Student: The target is a heme-binding protein from Pseudomonadota: MATKPVPHQNPYGERISLELAKQIAEAGEVFATKMGWNATICICDDGGHPVLLHRMSNGQFGSVELTLAKAYGATAFRRSTGIFHDDLAAGKFNTFWHLRQEAAIPLEGGYPIIVGGKVIGGIGVSGVGAAGLADGDSQVALAALEVVKGK

The starting design is a 71-residue minibinder: GLRYSADGKIKIVPLSKNASEEEVVAAAKKYLEENNIKAELSSVQVQPKKDGKRIYVFFEDENGPDLLVYD

Backbone model:
């Protein structure tokens, strides 16, 4: 009988290379450009430290700190930051907001980067929250992650 | 419904509120065929939400990855 994976328990693996981080970020920027969006994209390693941060030229700089926090939170907790958003909207208490500034930022757009079943880093995307498209940051992040699907 | 955000424009295809993953994929394929978008389905990602689910149908065309969103 095959065992099912426990959610959000993928082990941390070999940290993401700069080369792969660039490929992921480029894919996200190509997708955002296709949609007419200006995104800020961060890739962090398996310790939550930034490997790169790209702000598209017409991107609001207010997104920079949010994007860093999303990449960190997704990597630190091995789950999408949209889960934090949904929990907060449902009224769940989460003392993480009090212990460390935005360690589990409650905004969509952060995802762990999983290769071979292991978390090797995280992606954060901000600046795509256009009216009527609450999931724009997530669309860019998930489109970027198609680079590593099946790996 | 099923959303497609081509060239910054949003197109919404009607689909029932409680559509199954299979129904969503079928609707996405039908939309692509009807609009002459030559594409190959690359992955389907389902995200549970408080009031249902969000399904991303990723496909790849001549211009790279793209997607349709059901929510």
């Amino acid at each position: 009988m095959a065992t099912k994976p426990v959610p959000h328990q993928n082990p941390y693996g070999e940290r993401i290379s700069l080369e792969l981080a660039k490929q992921i970020a480029e894919a996200g920027e190509v997708f955002a450009t296709k949609m007419g969006w200006n995104a800020t994209i961060c890739i962090c390693d398996d310790g939550g430290h930034p490997v790169l941060l790209h702000r598209m030229s017409n991107g609001q700089f207010g997104s920079v700190e949010l994007t860093l926090a999303k990449a960190y939170g997704a990597t630190a907790f091995r789950r999408s930051t949209g889960i934090f958003h949904d929990d907060l909207a449902a009224g769940k208490f989460n003392t993480f907001w009090h212990l460390r500034q935005e360690a589990a930022i409650p905004l969509e757009g952060g995802y762990p980067i999983i290769v071979g079943g292991k978390v090797i880093g995280g992606i954060g995307v901000s600046g795509v929250g256009a009216a009527g498209l609450a999931d724009g940051d997530s669309q860019v992040a998930l489109a970027a992650l198609e680079v590593v699907k099946g790996k | 419904g099923l959303r497609y955000s081509a060239d910054g424009k949003i197109k919404i295809v009607p689909l029932s509120k409680n559509a199954s993953e299979e129904e969503v994929v079928a609707a996405a394929k039908k939309y692509l065929e009807e609009n002459n978008i030559k594409a190959e389905l690359s992955s389907v990602q389902v995200q549970p939400k408080k009031d249902g689910k969000r399904i991303y149908v990723f496909f790849e065309d001549e211009n790279g990855p793209d997607l349709l969103v059901y929510d």

How does it sit?

Tutor: All the structures and outcomes here are computed rather than measured, so real binding may differ. The binder lays its strands across the target's helices and loops. In the middle, its Tyr56, Phe58 and Leu67 cover target Phe31, Gln139, Leu142, Ala143 and Glu146. Around them, binder Arg3, Lys49 and Arg54 form salt bridges with an acidic patch made of target Asp86, Glu108 and Asp135, while binder Asp61 and Asp66 pair with target Lys34. This design is our reference until a mutant beats it and takes its place.

Student: What happens with R3K, R54V and L67Y?

Tutor: Predicted binding is much weaker. In the reference, binder Arg3 pairs with target Asp135, and binder Arg54 with target Glu108. Valine cannot form a salt bridge, and tyrosine may crowd the space beside target Phe31. The mutant has no reliable placement, though, so these are inferences.

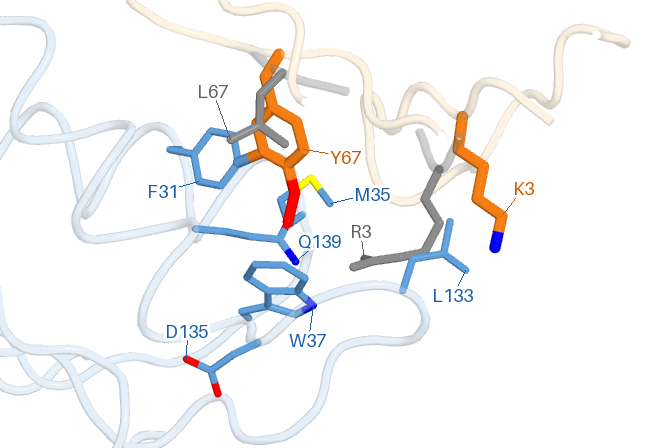
L67Y and R3K near target Phe31, Asp135 and Gln139, with old side chains gray, new ones orange and target residues blue. Each close-up shows one of several predicted models, with close polar atoms joined by dashes; the text goes by what most predictions agree on, which may be fewer bonds.

Student: And R3N, D66M and L67S?

Tutor: That mutant comes out behind in the prediction, with its position on the target unresolved. It removes the charges facing target Asp135 and Lys34 and shrinks the side chain against target Phe31. Any of these could contribute.

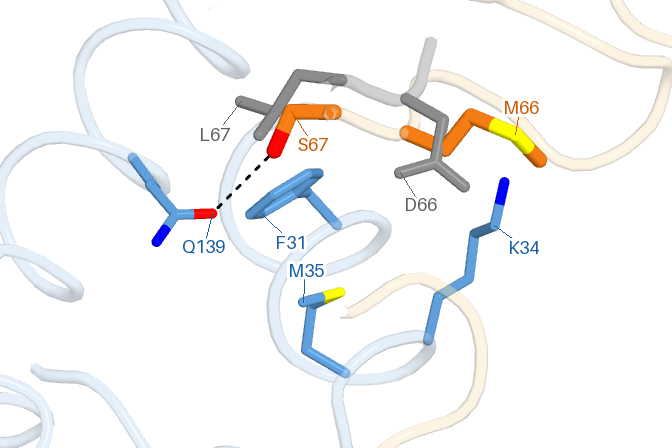
L67S and D66M beside target Phe31, Lys34, Met35 and Gln139.

Student: What about S5T with S42Q?

Tutor: Predicted binding is about the same, so the reference stays. On the first strand, binder Thr5 reaches target Trp37. On the third, Gln42 loses serine's hydrogen bond to target Glu146, but binder Gln45 picks one up, and binder Ser43 meets target Lys149. The gains and the loss may cancel.

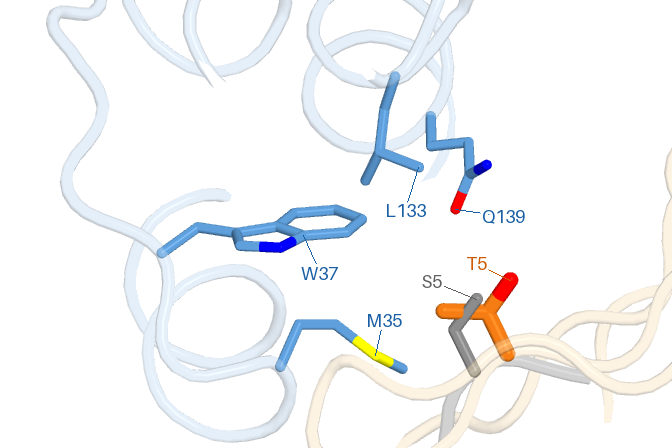
S5T among target Met35, Trp37, Leu133 and Gln139.

Student: How do G8I, K49H and N63E fare?

Tutor: They are predicted to impair binding, and no dependable arrangement emerges. Binder Gly8 and Asn63, both in loops, only graze the target, whereas Lys49 bridges target Asp86 and Glu108. Histidine is shorter and mostly uncharged, making it a plausible culprit, although its effect is not isolated.

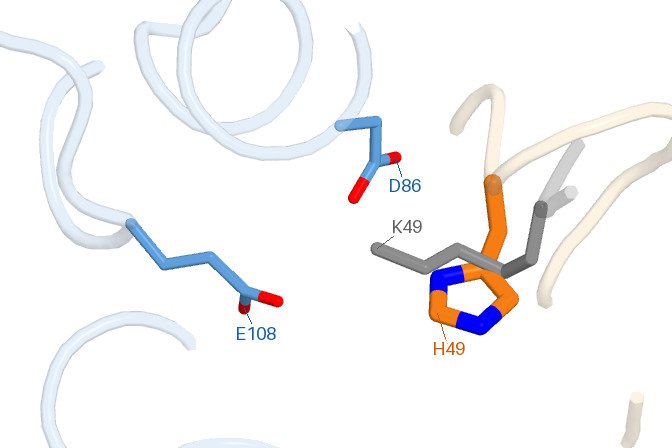
K49H next to target Asp86 and Glu108.

Student: Suppose the swaps are N63E, G64W and L67Q?

Tutor: This mutant falls far behind in the prediction. Binder Gly64 lies in a loop near target Lys34, and tryptophan may strain a turn that glycine allows. Glutamine also brings a polar group toward target Phe31. Without a trustworthy complex, the blame cannot be assigned.

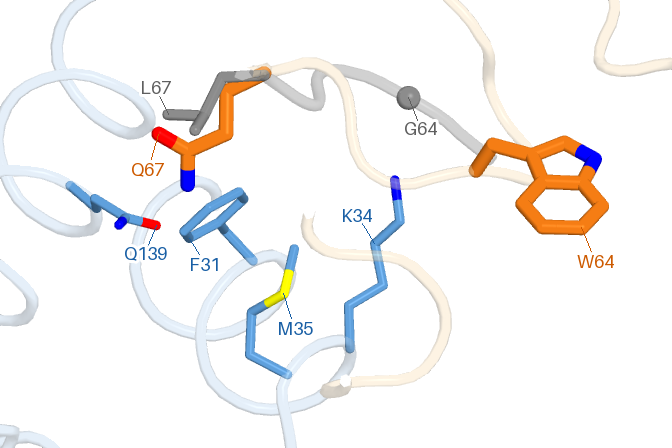
L67Q and G64W, overlaid on the reference pose, near target Phe31, Lys34 and Gln139.

Student: What do S43R and D66A do?

Tutor: Predicted binding is weaker. In the reference, binder Ser43 hydrogen-bonds to target Glu146, and binder Asp66 pairs with target Lys34. Alanine gives up that charge, and arginine may be too long for serine's place, though the new contacts are uncertain.

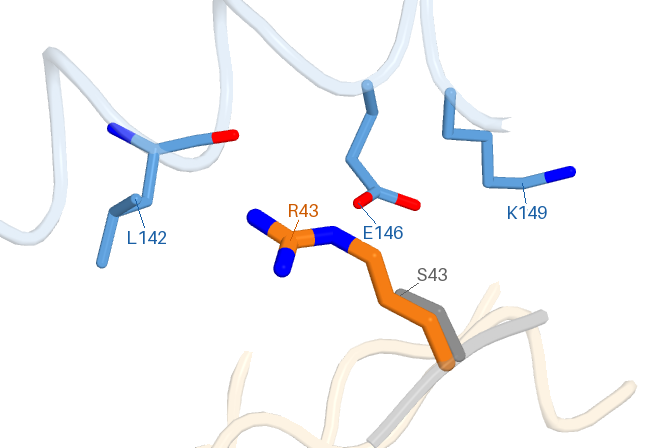
S43R, overlaid on the reference pose, with target Leu142, Glu146 and Lys149.

Student: And K49H, D66F and L67Y together?

Tutor: They are predicted to impair binding severely, leaving no clear binding position. The binder loses charges that complement target Asp86, Glu108 and Lys34, and gains neighboring aromatic rings on its fifth strand. The extra bulk probably cannot stand in for salt bridges.

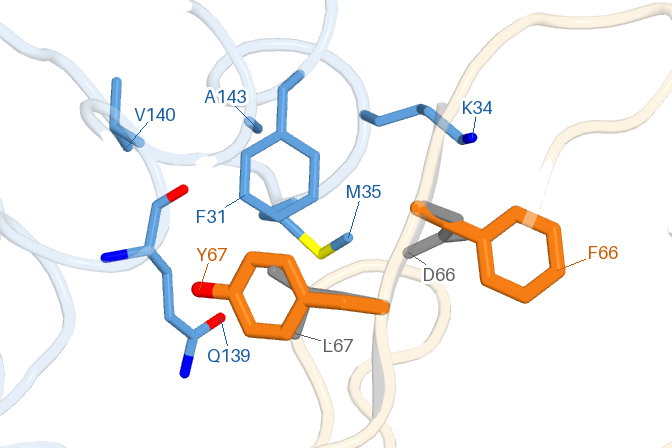
L67Y and D66F, overlaid on the reference pose, near target Phe31, Lys34, Gln139 and Ala143.

Student: How about R3N with D66E?

Tutor: Predicted binding is far weaker, and the placement is again uncertain. Asparagine cannot replace binder Arg3's salt bridge to target Asp135. Glutamate keeps the charge facing target Lys34 but adds length. The lost arginine, the altered reach, or both may matter.

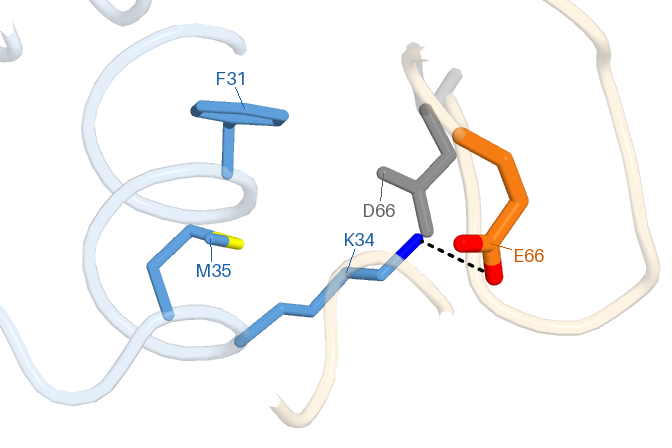
D66E beside target Phe31, Lys34 and Met35.

Student: What comes of Q45N, K50L and L67Q?

Tutor: This mutant comes out ahead in the prediction and becomes the reference. Binder Lys50 only skims target Ala89 and Ala90, but Leu50 nestles against target Asp86 and Ala90, plausibly because leucine suits that alanine-bearing helix. Binder Asn45 sits more snugly on target Leu142. Binder Gln67 keeps leucine's contacts with target Phe31 and Gln139 and adds a hydrogen bond to the latter's backbone.

Elsewhere, the backbone of binder Val44 bonds to target Lys149 and binder Arg54 pairs with target Asp135, while binder Ser42 and Gln47 lose their hydrogen bonds. L67Q also appears in a mutant that falls far behind, so a swap cannot be judged from a single combination.

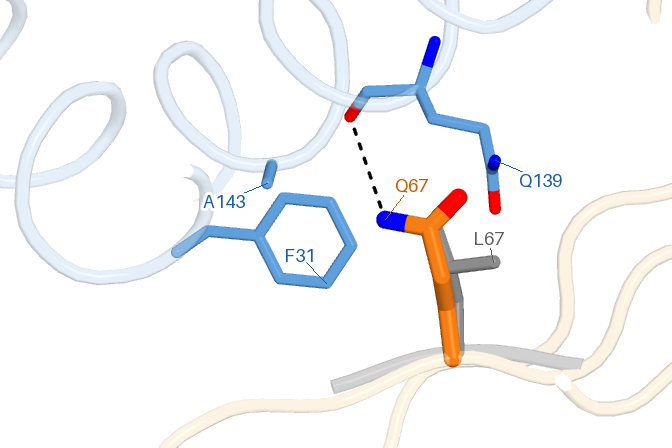
L67Q among target Phe31, Gln139 and Ala143.

Student: What about S42K and K49R?

Tutor: They are predicted to improve binding, and both carry forward. Binder Lys42 has no lasting contact, where serine brushed target Glu146. Binder Arg49 keeps the salt bridges to target Asp86 and Glu108. Its broad charged group may span those acids better than lysine does, but the contacts alone do not explain the gain.

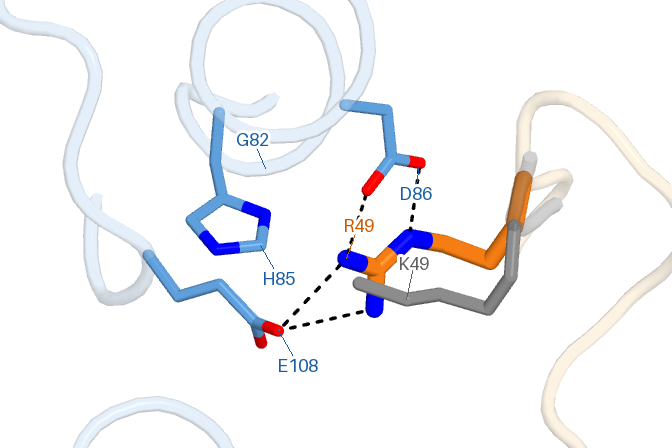
K49R with target Gly82, His85, Asp86 and Glu108.

Student: And Q47E with F58I?

Tutor: Predicted binding is stronger, making this the reference. Binder Glu47 stays against target Tyr111 and adds a hydrogen bond to it, while leaving target Leu142. A carboxylate is a good partner for a tyrosine hydroxyl. On the fourth strand, the smaller Ile58 still covers target Leu142 and Glu146, but no longer Ala143. Binder Asn45 rests on target Leu142 and bonds to target Lys149, as binder Val44 and Gln67 lose their hydrogen bonds. Either swap could drive the gain.

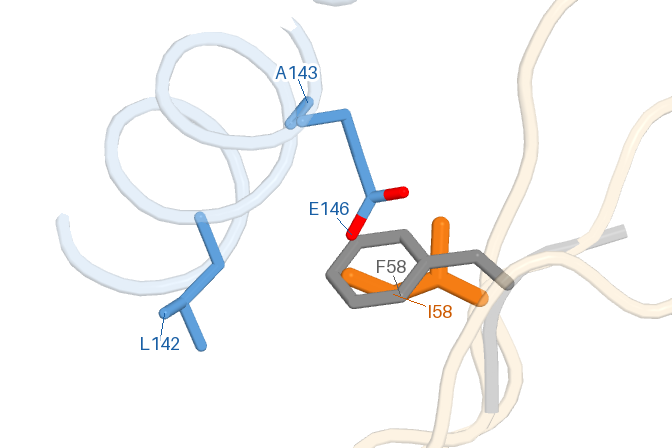
F58I beside target Leu142, Ala143 and Glu146.

Student: How do I10R, E47N and D66A turn out?

Tutor: The prediction puts them far behind, with no settled complex. Alanine removes the charge paired with target Lys34, asparagine may fall short of target Tyr111, and arginine brings a charge toward the nonpolar target Leu133. Each is a possible cost.

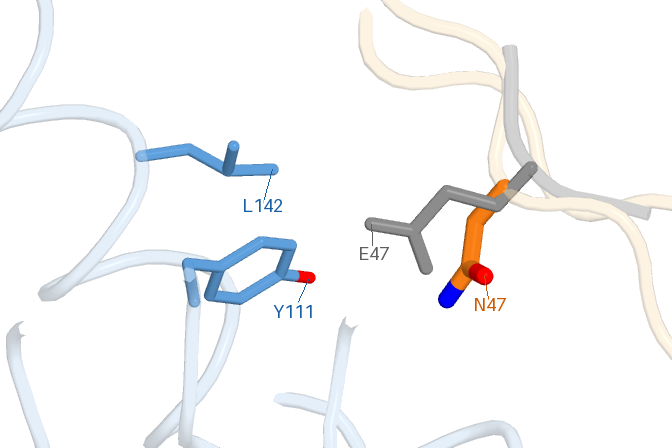
E47N, overlaid on the reference pose, with target Tyr111 and Leu142.

Student: What happens with A6K, I12T and N63D?

Tutor: The mutant comes out ahead in the prediction, and all three swaps join the reference. Binder positions 6 and 12 have no consistent target contact before or after, and position 63 still only grazes target Lys34. Aspartate might add attraction to that lysine, but the contacts leave the result unexplained.

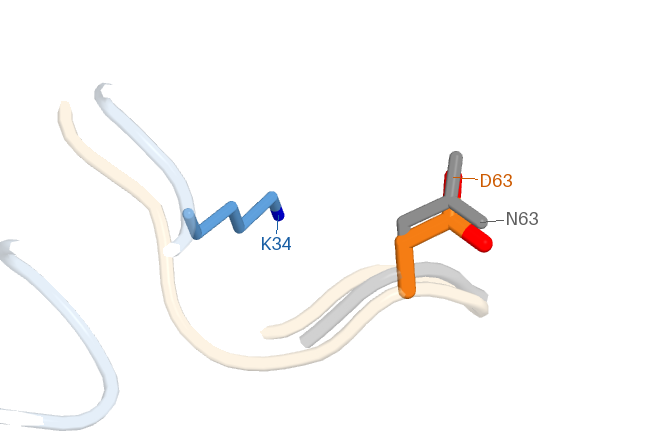
N63D near target Lys34.

Student: And S5L with D66L?

Tutor: These are predicted to impair binding greatly. Binder Leu5 reaches target Trp37, but Leu66 loses aspartate's salt bridge to target Lys34 and finds no replacement. Binder Ile58 also leaves target Leu142 and Glu146, and binder Leu50 leaves target Ala90. New contacts, including a hydrogen bond from binder Glu47 to target Ser80, suggest that the binder shifts into a poorer fit.

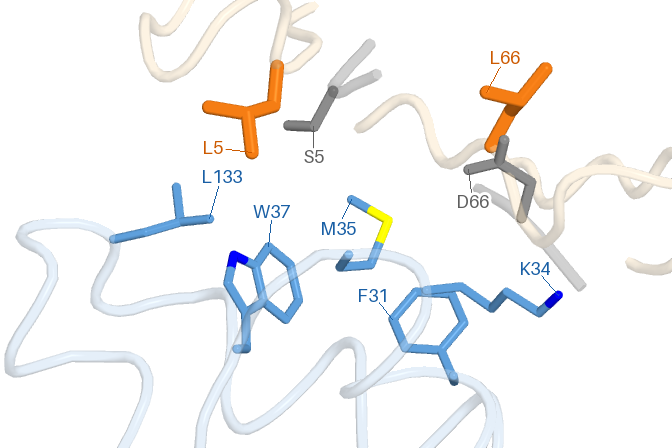
S5L and D66L among target Phe31, Lys34, Trp37 and Leu133.

Student: What do R49T and V69T do?

Tutor: Predicted binding is much weaker, and the mutant cannot be placed reliably. Threonine lacks the reach and charge with which binder Arg49 engages target Asp86 and Glu108. At binder position 69, it replaces a methyl group with a hydroxyl beside target Gln139. The lost charge seems the likelier cause, though the swaps are not separated.

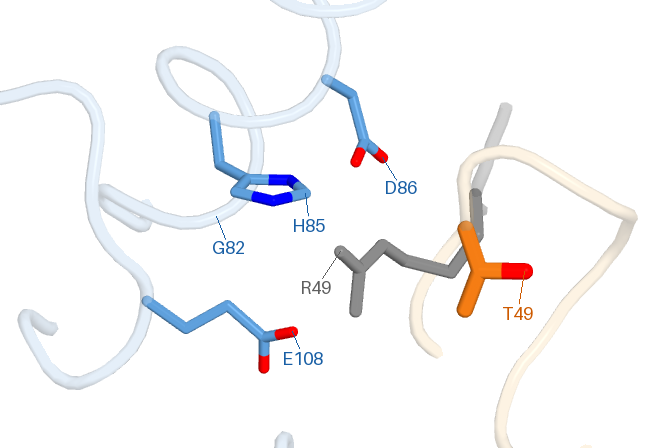
R49T, overlaid on the reference pose, with target Gly82, His85, Asp86 and Glu108.

Student: How about I10Q and P65L?

Tutor: That pair comes out far behind in the prediction. Binder Gln10 loses isoleucine's contact with target Leu133. Binder Pro65 lies against target Val30 and Phe31 and has a backbone hydrogen bond to target Lys34, whereas Leu65 only brushes target Phe31 and Leu133. Proline's rigid ring may hold this stretch in shape. Binder Tyr56 also leaves target Ser138, and relief of a like-charge encounter between binder Asp71 and target Asp135 apparently does not compensate.

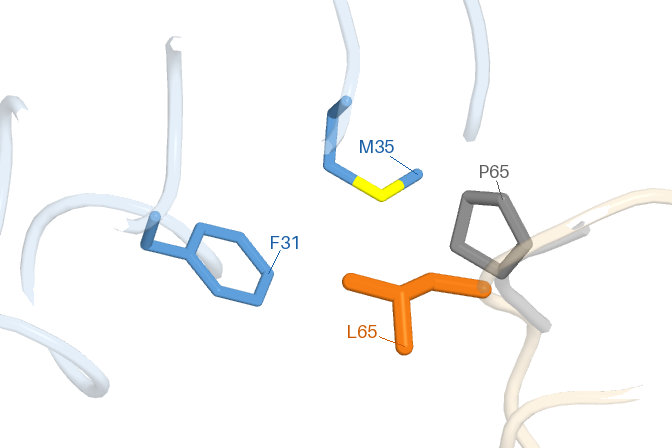
P65L near target Phe31 and Met35, with the reference binder overlaid on the mutant's pose.

Student: Which design is best overall?

Tutor: The one carrying A6K, I12T, S42K, Q45N, Q47E, K49R, K50L, F58I, N63D and L67Q. Its predicted binding is far stronger than the starting design's, and its interface is modelled with confidence. Its sequence is: GLRYSKDGKIKTVPLSKNASEEEVVAAAKKYLEENNIKAELKSVNVEPRLDGKRIYVIFEDEDGPDQLVYD

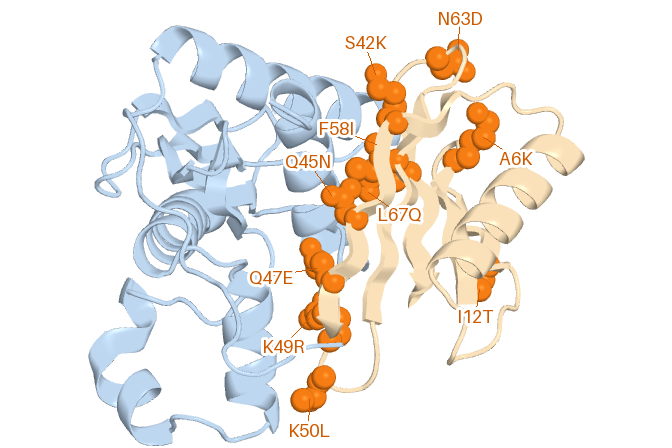
The whole final complex, with the target pale blue, the binder pale orange and side chains that differ from the start as orange spheres.

Student: So what does this target want from a binder?

Tutor: The predictions favor matched charges around a closely fitted center. Binder arginines at 3, 49 and 54 meet target Asp86, Glu108 and Asp135, while aspartates at 61 and 66 meet target Lys34. Between them, binder Tyr56 and Ile58 cover target Leu142, and binder Pro65 and Gln67 cover target Phe31. Nonpolar side chains at binder positions 10, 50 and 69 rest on target Leu133, Ala90 and Gln139, respectively. Polar ones at 43, 45 and 47 hydrogen-bond to target Glu146, Lys149 and Tyr111.

They disfavor removing the positive charge at binder position 49, and every mutant that replaces binder Arg3 or Asp66, or puts tyrosine at 67, falls behind. Bulky replacements for binder Gly64 and Pro65 also look risky. Because the swaps come in groups, the support is firmest for the overall pattern: keep the salt bridges on both sides, and refine the packing and hydrogen bonds around them.